The target is the UPF0102 protein Sta7437_0700 from Cyanophyceae.

Target sequence: MNKIGELGEKFVAQWLETQGYQLYHHRWRCRWGEIDLIFLEKITSILVFVEVKTRSQKNWDANGLLAINHQKQHKLFLSAELFLAEHPQLINCPCRFDVALVSYQQKIGQANKFIFTLQDYIQAAFDFY

Starting minibinder sequence: GLTLEEAREKAREFKRRLRRKIKENPKAGKRLLERVGDIIEEVDDLIDKMSEALSSKHPEKYAREIDKYKKRIAKLFKELEKEFEKE

A model of the two together, with the target as the first chain:
Amino acid sequence: MNKIGELGEKFVAQWLETQGYQLYHHRWRCRWGEIDLIFLEKITSILVFVEVKTRSQKNWDANGLLAINHQKQHKLFLSAELFLAEHPQLINCPCRFDVALVSYQQKIGQANKFIFTLQDYIQAAFDFY
Amino acid sequence: GLTLEEAREKAREFKRRLRRKIKENPKAGKRLLERVGDIIEEVDDLIDKMSEALSSKHPEKYAREIDKYKKRIAKLFKELEKEFEKE
């Protein structure tokens, strides 16, 4: 569901802000798709592009969630390069691509209320260079 | 194989050249990035077509279309290399 995925992304964004990261964009769109989250790690000045994988706890399969096909990886590379081209003040920042694995379950008796759990956060999940 | 390693090394070199171009001249780098995007989309289409052929009872009927994709991709690579040298 698009709404659940957005809530999962916001959950991860809030967590990253507690970890010393500064949000630049949520759902940055371009020709090749959408980058879920773009953060700057304040201390290191590393620009971090985060892919958020949100799934219900009943359907949880961490190994399947880590499988991101090459076409998606290519689009992520192109999108990140375009972001840098449009934000020249960041062009010299080192870049990192992370994956956040999030599960959710519905709160008992509340149809539109969910509990999100960050199951894993994988730094440097992709290496394009 | 060594051919695969050579292709991977060339791809990495190409990505470094693209980043350098974007840094030096963002507008020119952005145009080159658009051309790279065109090539990747054609490659993705070729992969989809090859998958369709492998699932078909008559894969030989896809040969001409697959060849057209391959030729178009080769042409796009030649044009891209010229644009890199032109700056």

All structures here are computed, and calculation rather than measurement decides whether a change strengthens binding, weakens it or leaves it alone.

The first design puts K23H, K30R and I40V into the starting binder, which serves as the reference, and comes out behind in the prediction. H23 keeps the lysine's contacts with target I91 and N92, and R30 keeps the salt bridge to target E86. The shorter V40, on the binder's second helix, still reaches target L78 but loses H74, a possible source of the decline.

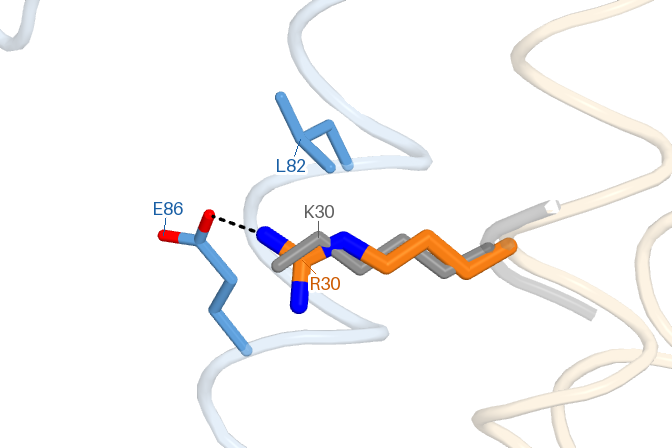
K30R beside target L82 and E86, with the old side chain in gray, the new one in orange and target residues in blue. Dashes in these pictures mark polar contacts in a single prediction; only those that persist from model to model count as bonds in the text.

K15E, P26S and D38E together are expected to hurt considerably. The variant cannot be placed reliably, so only the old contacts offer clues. On the binder's first helix, K15 lies against target F77, F128 and Y129 and hydrogen-bonds to the F128 backbone, which may be a poor setting for a carboxylate. Binder P26 only grazes target A85, while D38 pairs with target R31.

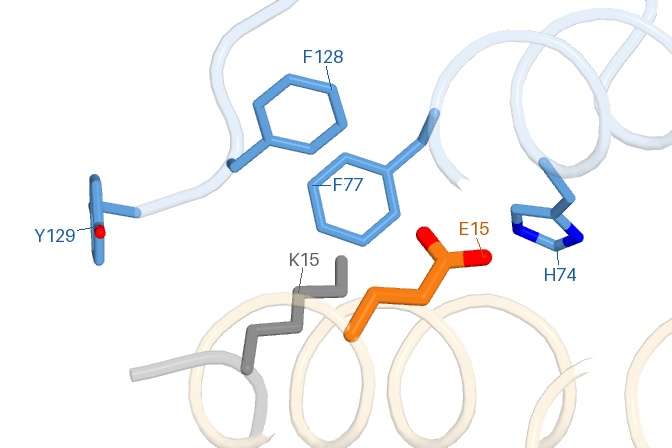
K15E with target H74, F77, F128 and Y129.

With R19L and L33Y, predicted binding is sharply reduced, and no dependable complex emerges. Binder R19 forms a salt bridge with target E81 and a hydrogen bond with Y129, neither of which a leucine side chain can supply. Binder L33 sits among target W32, L78, E81 and L82, where tyrosine may fit badly.

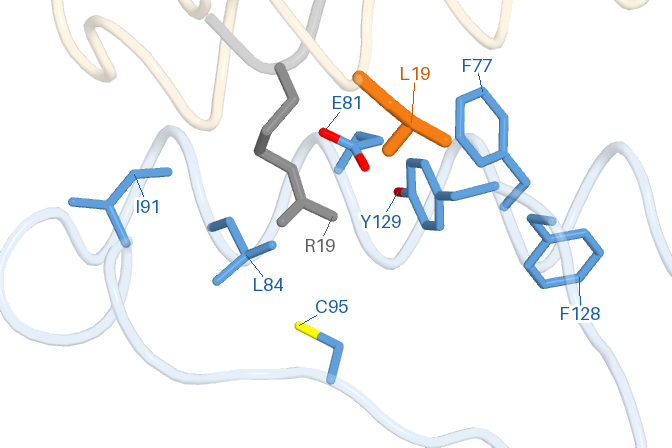
R19L, laid onto the reference pose, near target E81, L84 and Y129.

A design carrying K30Y, L33F and V36F underperforms in silico. F33 keeps all the leucine's partners, but Y30 gives up target L82 and the E86 salt bridge for A85. F36 moves from target L78 to F77, which binder L18 stops touching. Binder R19 also loses packing, while the second helix gains contacts farther along, suggesting that the rings shift the fit.

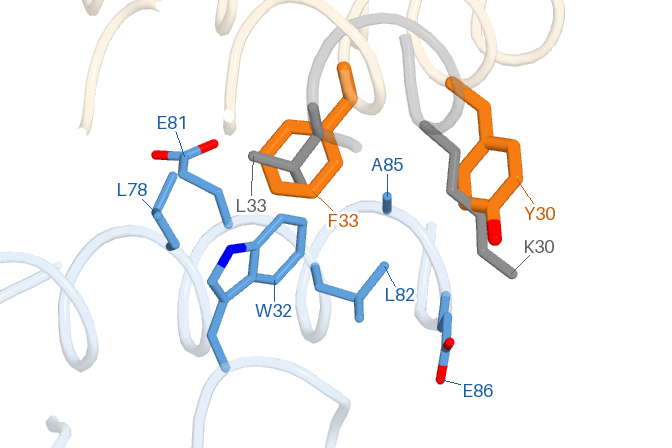
L33F and K30Y with target W32, L78, E81, L82, A85 and E86.

The pairing of R19Q with L33F is strongly disfavored by the calculation, and its position on the target is uncertain. Since the previous design still docks with F33, suspicion falls on Q19. Glutamine can hydrogen-bond, but may lack the reach or geometry to serve target E81 and Y129.

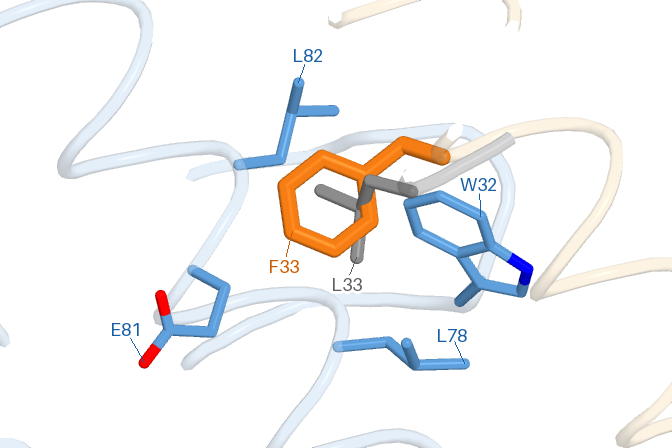
L33F among target W32, L78, E81 and L82.

Combining R12P, L18M and K23R reduces predicted binding. M18 holds the leucine's contact with target F77, and R23 stays against target I91 but loses the hydrogen bond to N92. P12 lets go of target Y129, as do binder K15 and R19. Proline may disturb the first helix, weakening that whole cluster.

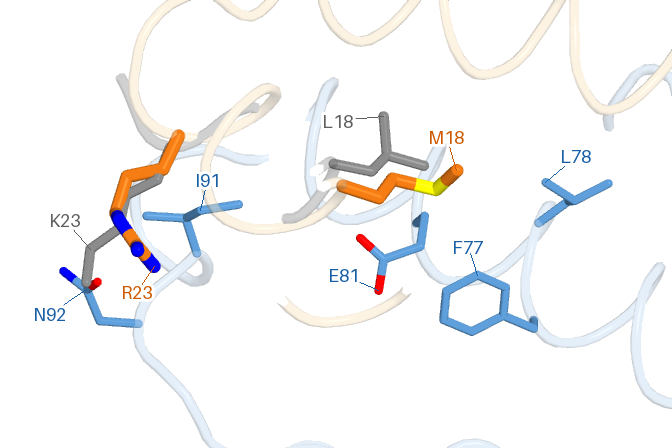
K23R and L18M near target F77, E81, I91 and N92.

R19Y, E34W and G37F come out far behind in the prediction, with no trustworthy placement. They remove both the binder's salt bridge to target E81 and one of those to R31. Binder G37 lies just within reach of target R31, W32 and L78, so a ring there may also crowd the interface.

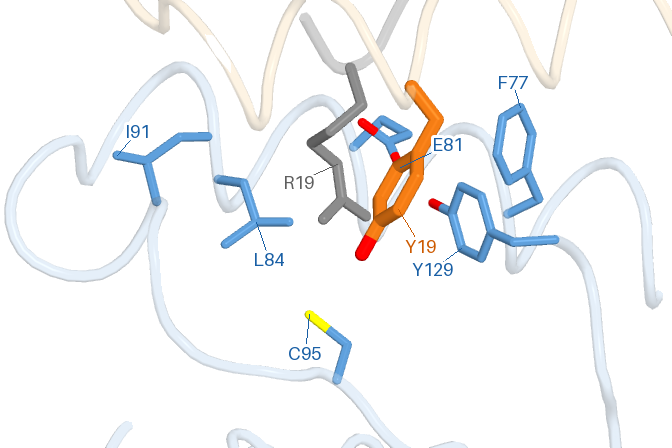
R19Y, laid onto the reference pose, near target F77, E81 and Y129.

The substitutions E34Q, D38Q and I40Y are disfavored by the calculation. Two salt bridges to target R31 disappear: Q34 merely rests against it, and Q38 has no lasting partner. Y40 adds target F77 to the isoleucine's H74 and L78, but binder R19 loses its hydrogen bond to target Y129. The added aromatic surface apparently does not repay the polar losses.

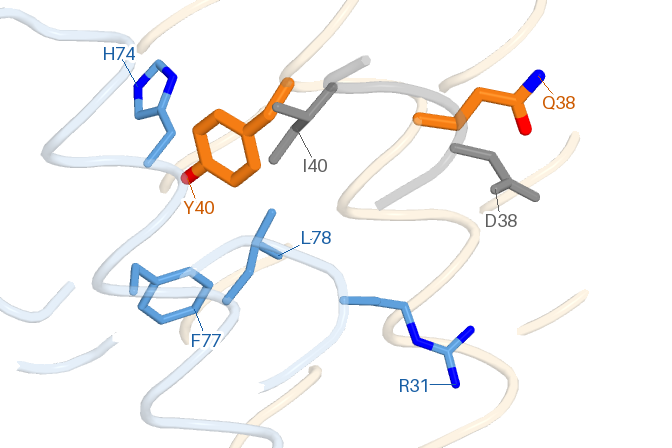
I40Y and D38Q with target R31, H74, F77 and L78.

L18Y with K30L is expected to hurt. Y18 leaves target F77 to hydrogen-bond with E81, perhaps competing with binder R19, which loses packing there and its hold on target Y129. L30 only brushes target L82 and A85 and cannot keep the lysine's salt bridge to E86.

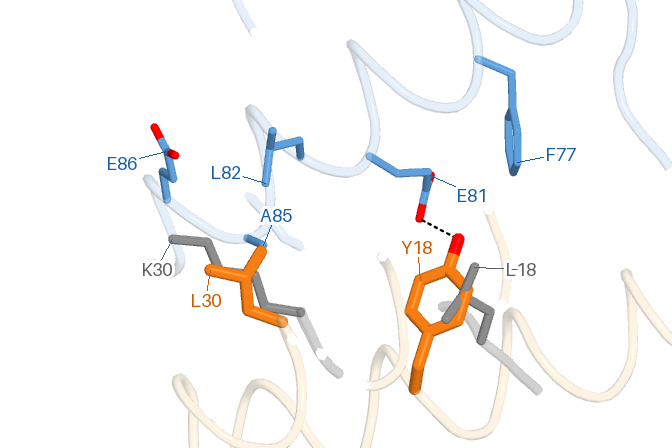
K30L and L18Y near target F77, E81, L82, A85 and E86.

A design with R19V, G37V and D48L underperforms badly in silico and finds no convincing binding mode. Valine cannot replace the arginine's polar bonds to target E81 and Y129, and its branched side chain may be too bulky for the glycine's place. Binder D48 has only a marginal contact with target Q71 to lose.

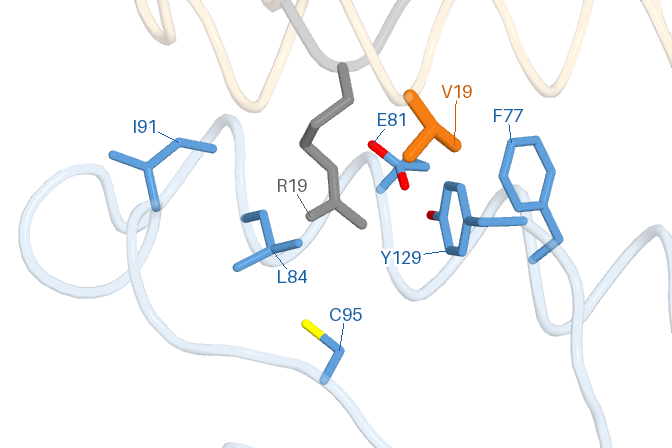
R19V, laid onto the reference pose, near target E81, L84 and Y129.

Predicted binding is greatly reduced by L33R, D38E and D44T, and the modelled arrangement is too uncertain to interpret. Arginine would bring a charge into the largely hydrophobic patch of target W32, L78 and L82, a plausible cause. The variant also lengthens the acid facing target R31 and alters the residue against Q71, so no single substitution can be blamed.

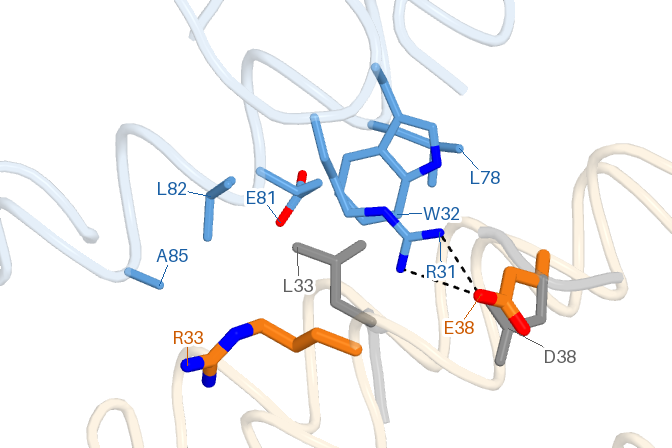
L33R and D38E with target R31, W32, L78, E81 and L82.

L33T and E34F leave predicted binding about unchanged. T33 keeps only target W32 from the leucine's partners, while F34 trades its polar bonds to target R31 for packing against R31, W32 and L82. The ring may cover surface that the smaller threonine vacates. The first helix's contacts also reshuffle, and neither substitution is kept.

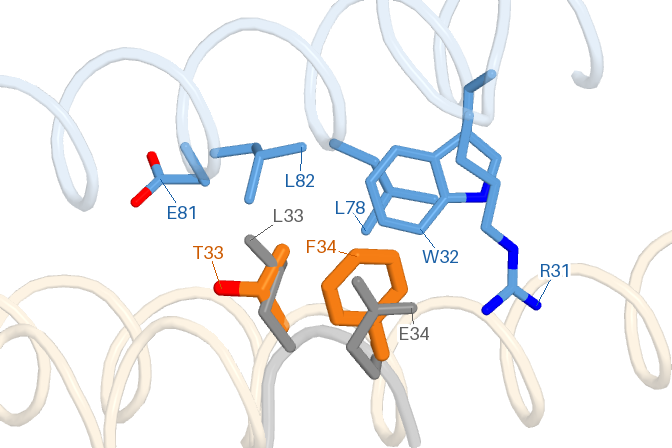
L33T and E34F with target R31, W32, L78, E81 and L82.

The calculation heavily disfavors L18A with R19E and yields no credible complex. Alanine removes most of the side chain that meets target F77. Glutamate puts a negative charge where arginine pairs with target E81, probably turning attraction into repulsion.

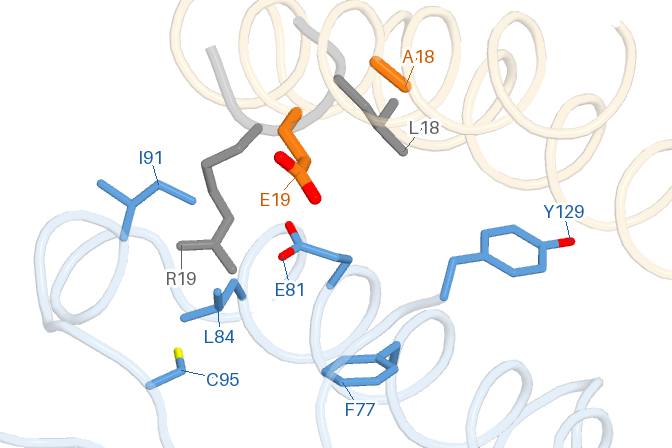
R19E and L18A near target F77, E81 and Y129.

K15N, D44T and I47M come out far ahead in the prediction, and this design becomes the reference. N15 keeps target F77, Y129 and the hydrogen bond to the F128 backbone, so that bond needs no positive charge. T44 leaves target Q71 to lie against H74 and hydrogen-bond with it. M47 makes no lasting contact, where isoleucine only skims Q71.

The neighbors adjust too: binder R12 gains target F128, R16 gains Y129, R19 exchanges its hydrogen bond to Y129 for the I91 backbone, and E41 pairs with K75 instead of R31. The gain may reflect this broader resettling, and none of the three substitutions can be credited alone.

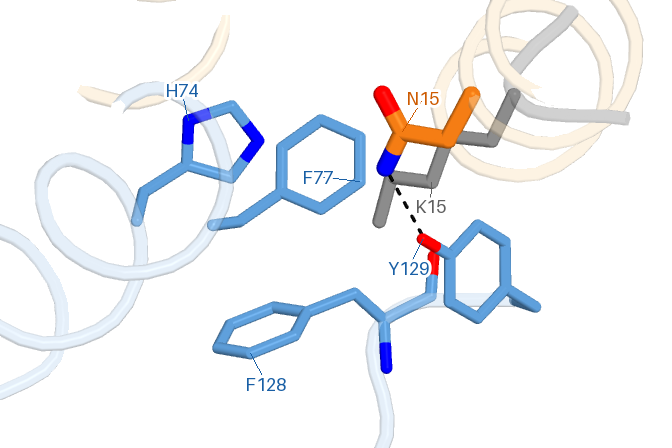
K15N with target H74, F77, F128 and Y129.

Adding R19H and E41L improves predicted binding, and both carry forward into a new reference. H19 gives up the arginine's bonds to the backbone of target I91 and C93, but hydrogen-bonds to both E81 and Y129 and lies against them. Its compact ring may place polar atoms as the earlier replacements cannot, although those have different companion substitutions.

L41 loses the salt bridge to target K75 but fits against H74, K75 and L78, with its backbone hydrogen-bonded to Q71. Binder N15 also gains a hydrogen bond to target H74, and K23 one to the I91 backbone.

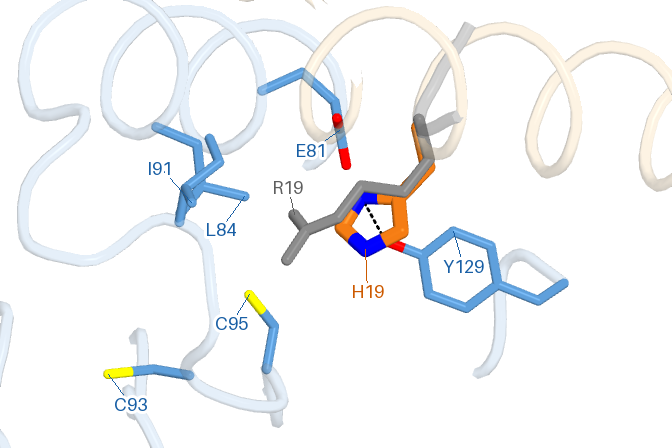
R19H with target E81, L84, I91, C93 and Y129.

R16D, E34H and L41A underperform this reference by a wide margin in silico. A41 loses the leucine's packing against target H74, K75 and L78, and D16 scarcely reaches target Y129. H34 turns the salt bridge with target R31 into a hydrogen bond. The newly gained bonds of binder N15 and K23 vanish as well, suggesting that the shorter side chains loosen both helices.

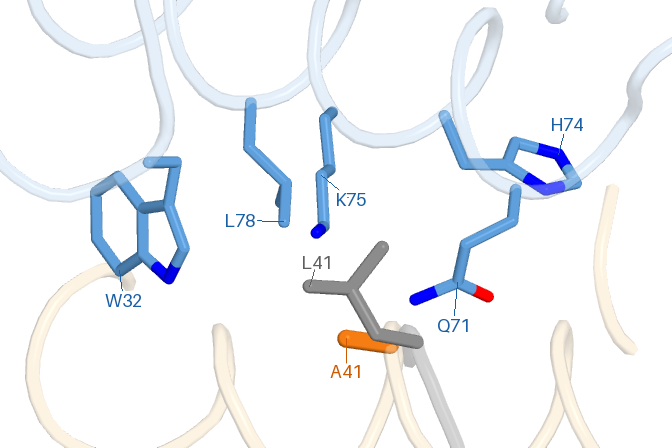
L41A with target W32, Q71, H74, K75 and L78.

E34L and K78E are expected to make little difference, and the reference stands. L34 replaces the salt bridge to target R31 with a backbone hydrogen bond, and binder L18 loses target F77. Position 78, on the binder's third helix, has no persistent target contact as either residue. As with E34F, the charge at binder position 34 appears dispensable.

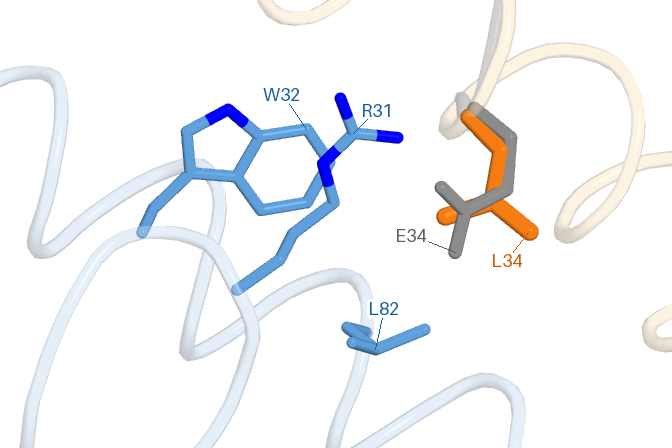
E34L with target R31, W32 and L82.

The best design overall carries K15N, R19H, E41L, D44T and I47M. It comes out far ahead of the start in the prediction, with a confidently modelled interface.

Final sequence: GLTLEEAREKAREFNRRLHRKIKENPKAGKRLLERVGDIILEVTDLMDKMSEALSSKHPEKYAREIDKYKKRIAKLFKELEKEFEKE

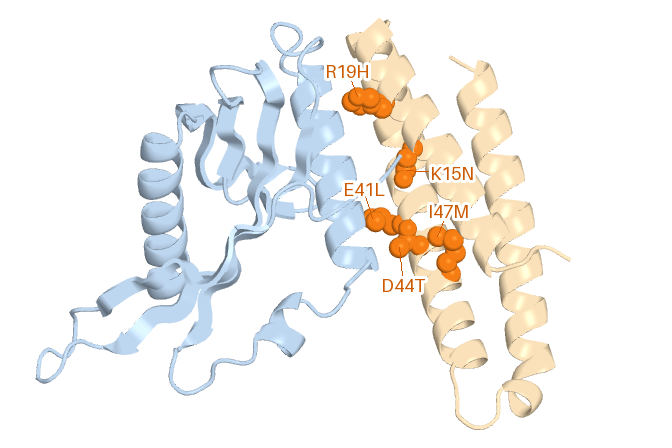
The final complex, with the target in pale blue, the binder in pale orange and side chains that differ from the start as orange spheres.

The predictions favor a binder whose first helix engages target F77, E81, F128 and Y129. Binder position 19 looks most sensitive: histidine or arginine bonds with the target there, while every design with leucine, glutamine, tyrosine, valine or glutamate falls far behind. Position 15 suits a hydrogen-bond donor such as asparagine, supported by arginines at 12 and 16, leucine at 18 and lysine at 23.

On the second helix, the calculation favors lysine at 30 for target E86, hydrophobic cover of target W32 and L82 from 33 or 34, and aspartate at 38 for target R31. Leucine at 41 and threonine at 44 suit the surface around target H74. The features to avoid are acids at binder positions 15, 16 and 19, proline at 12, arginine at 33, bulk at 37 and alanine at 41. Each appears only alongside other substitutions, so these preferences remain inferences.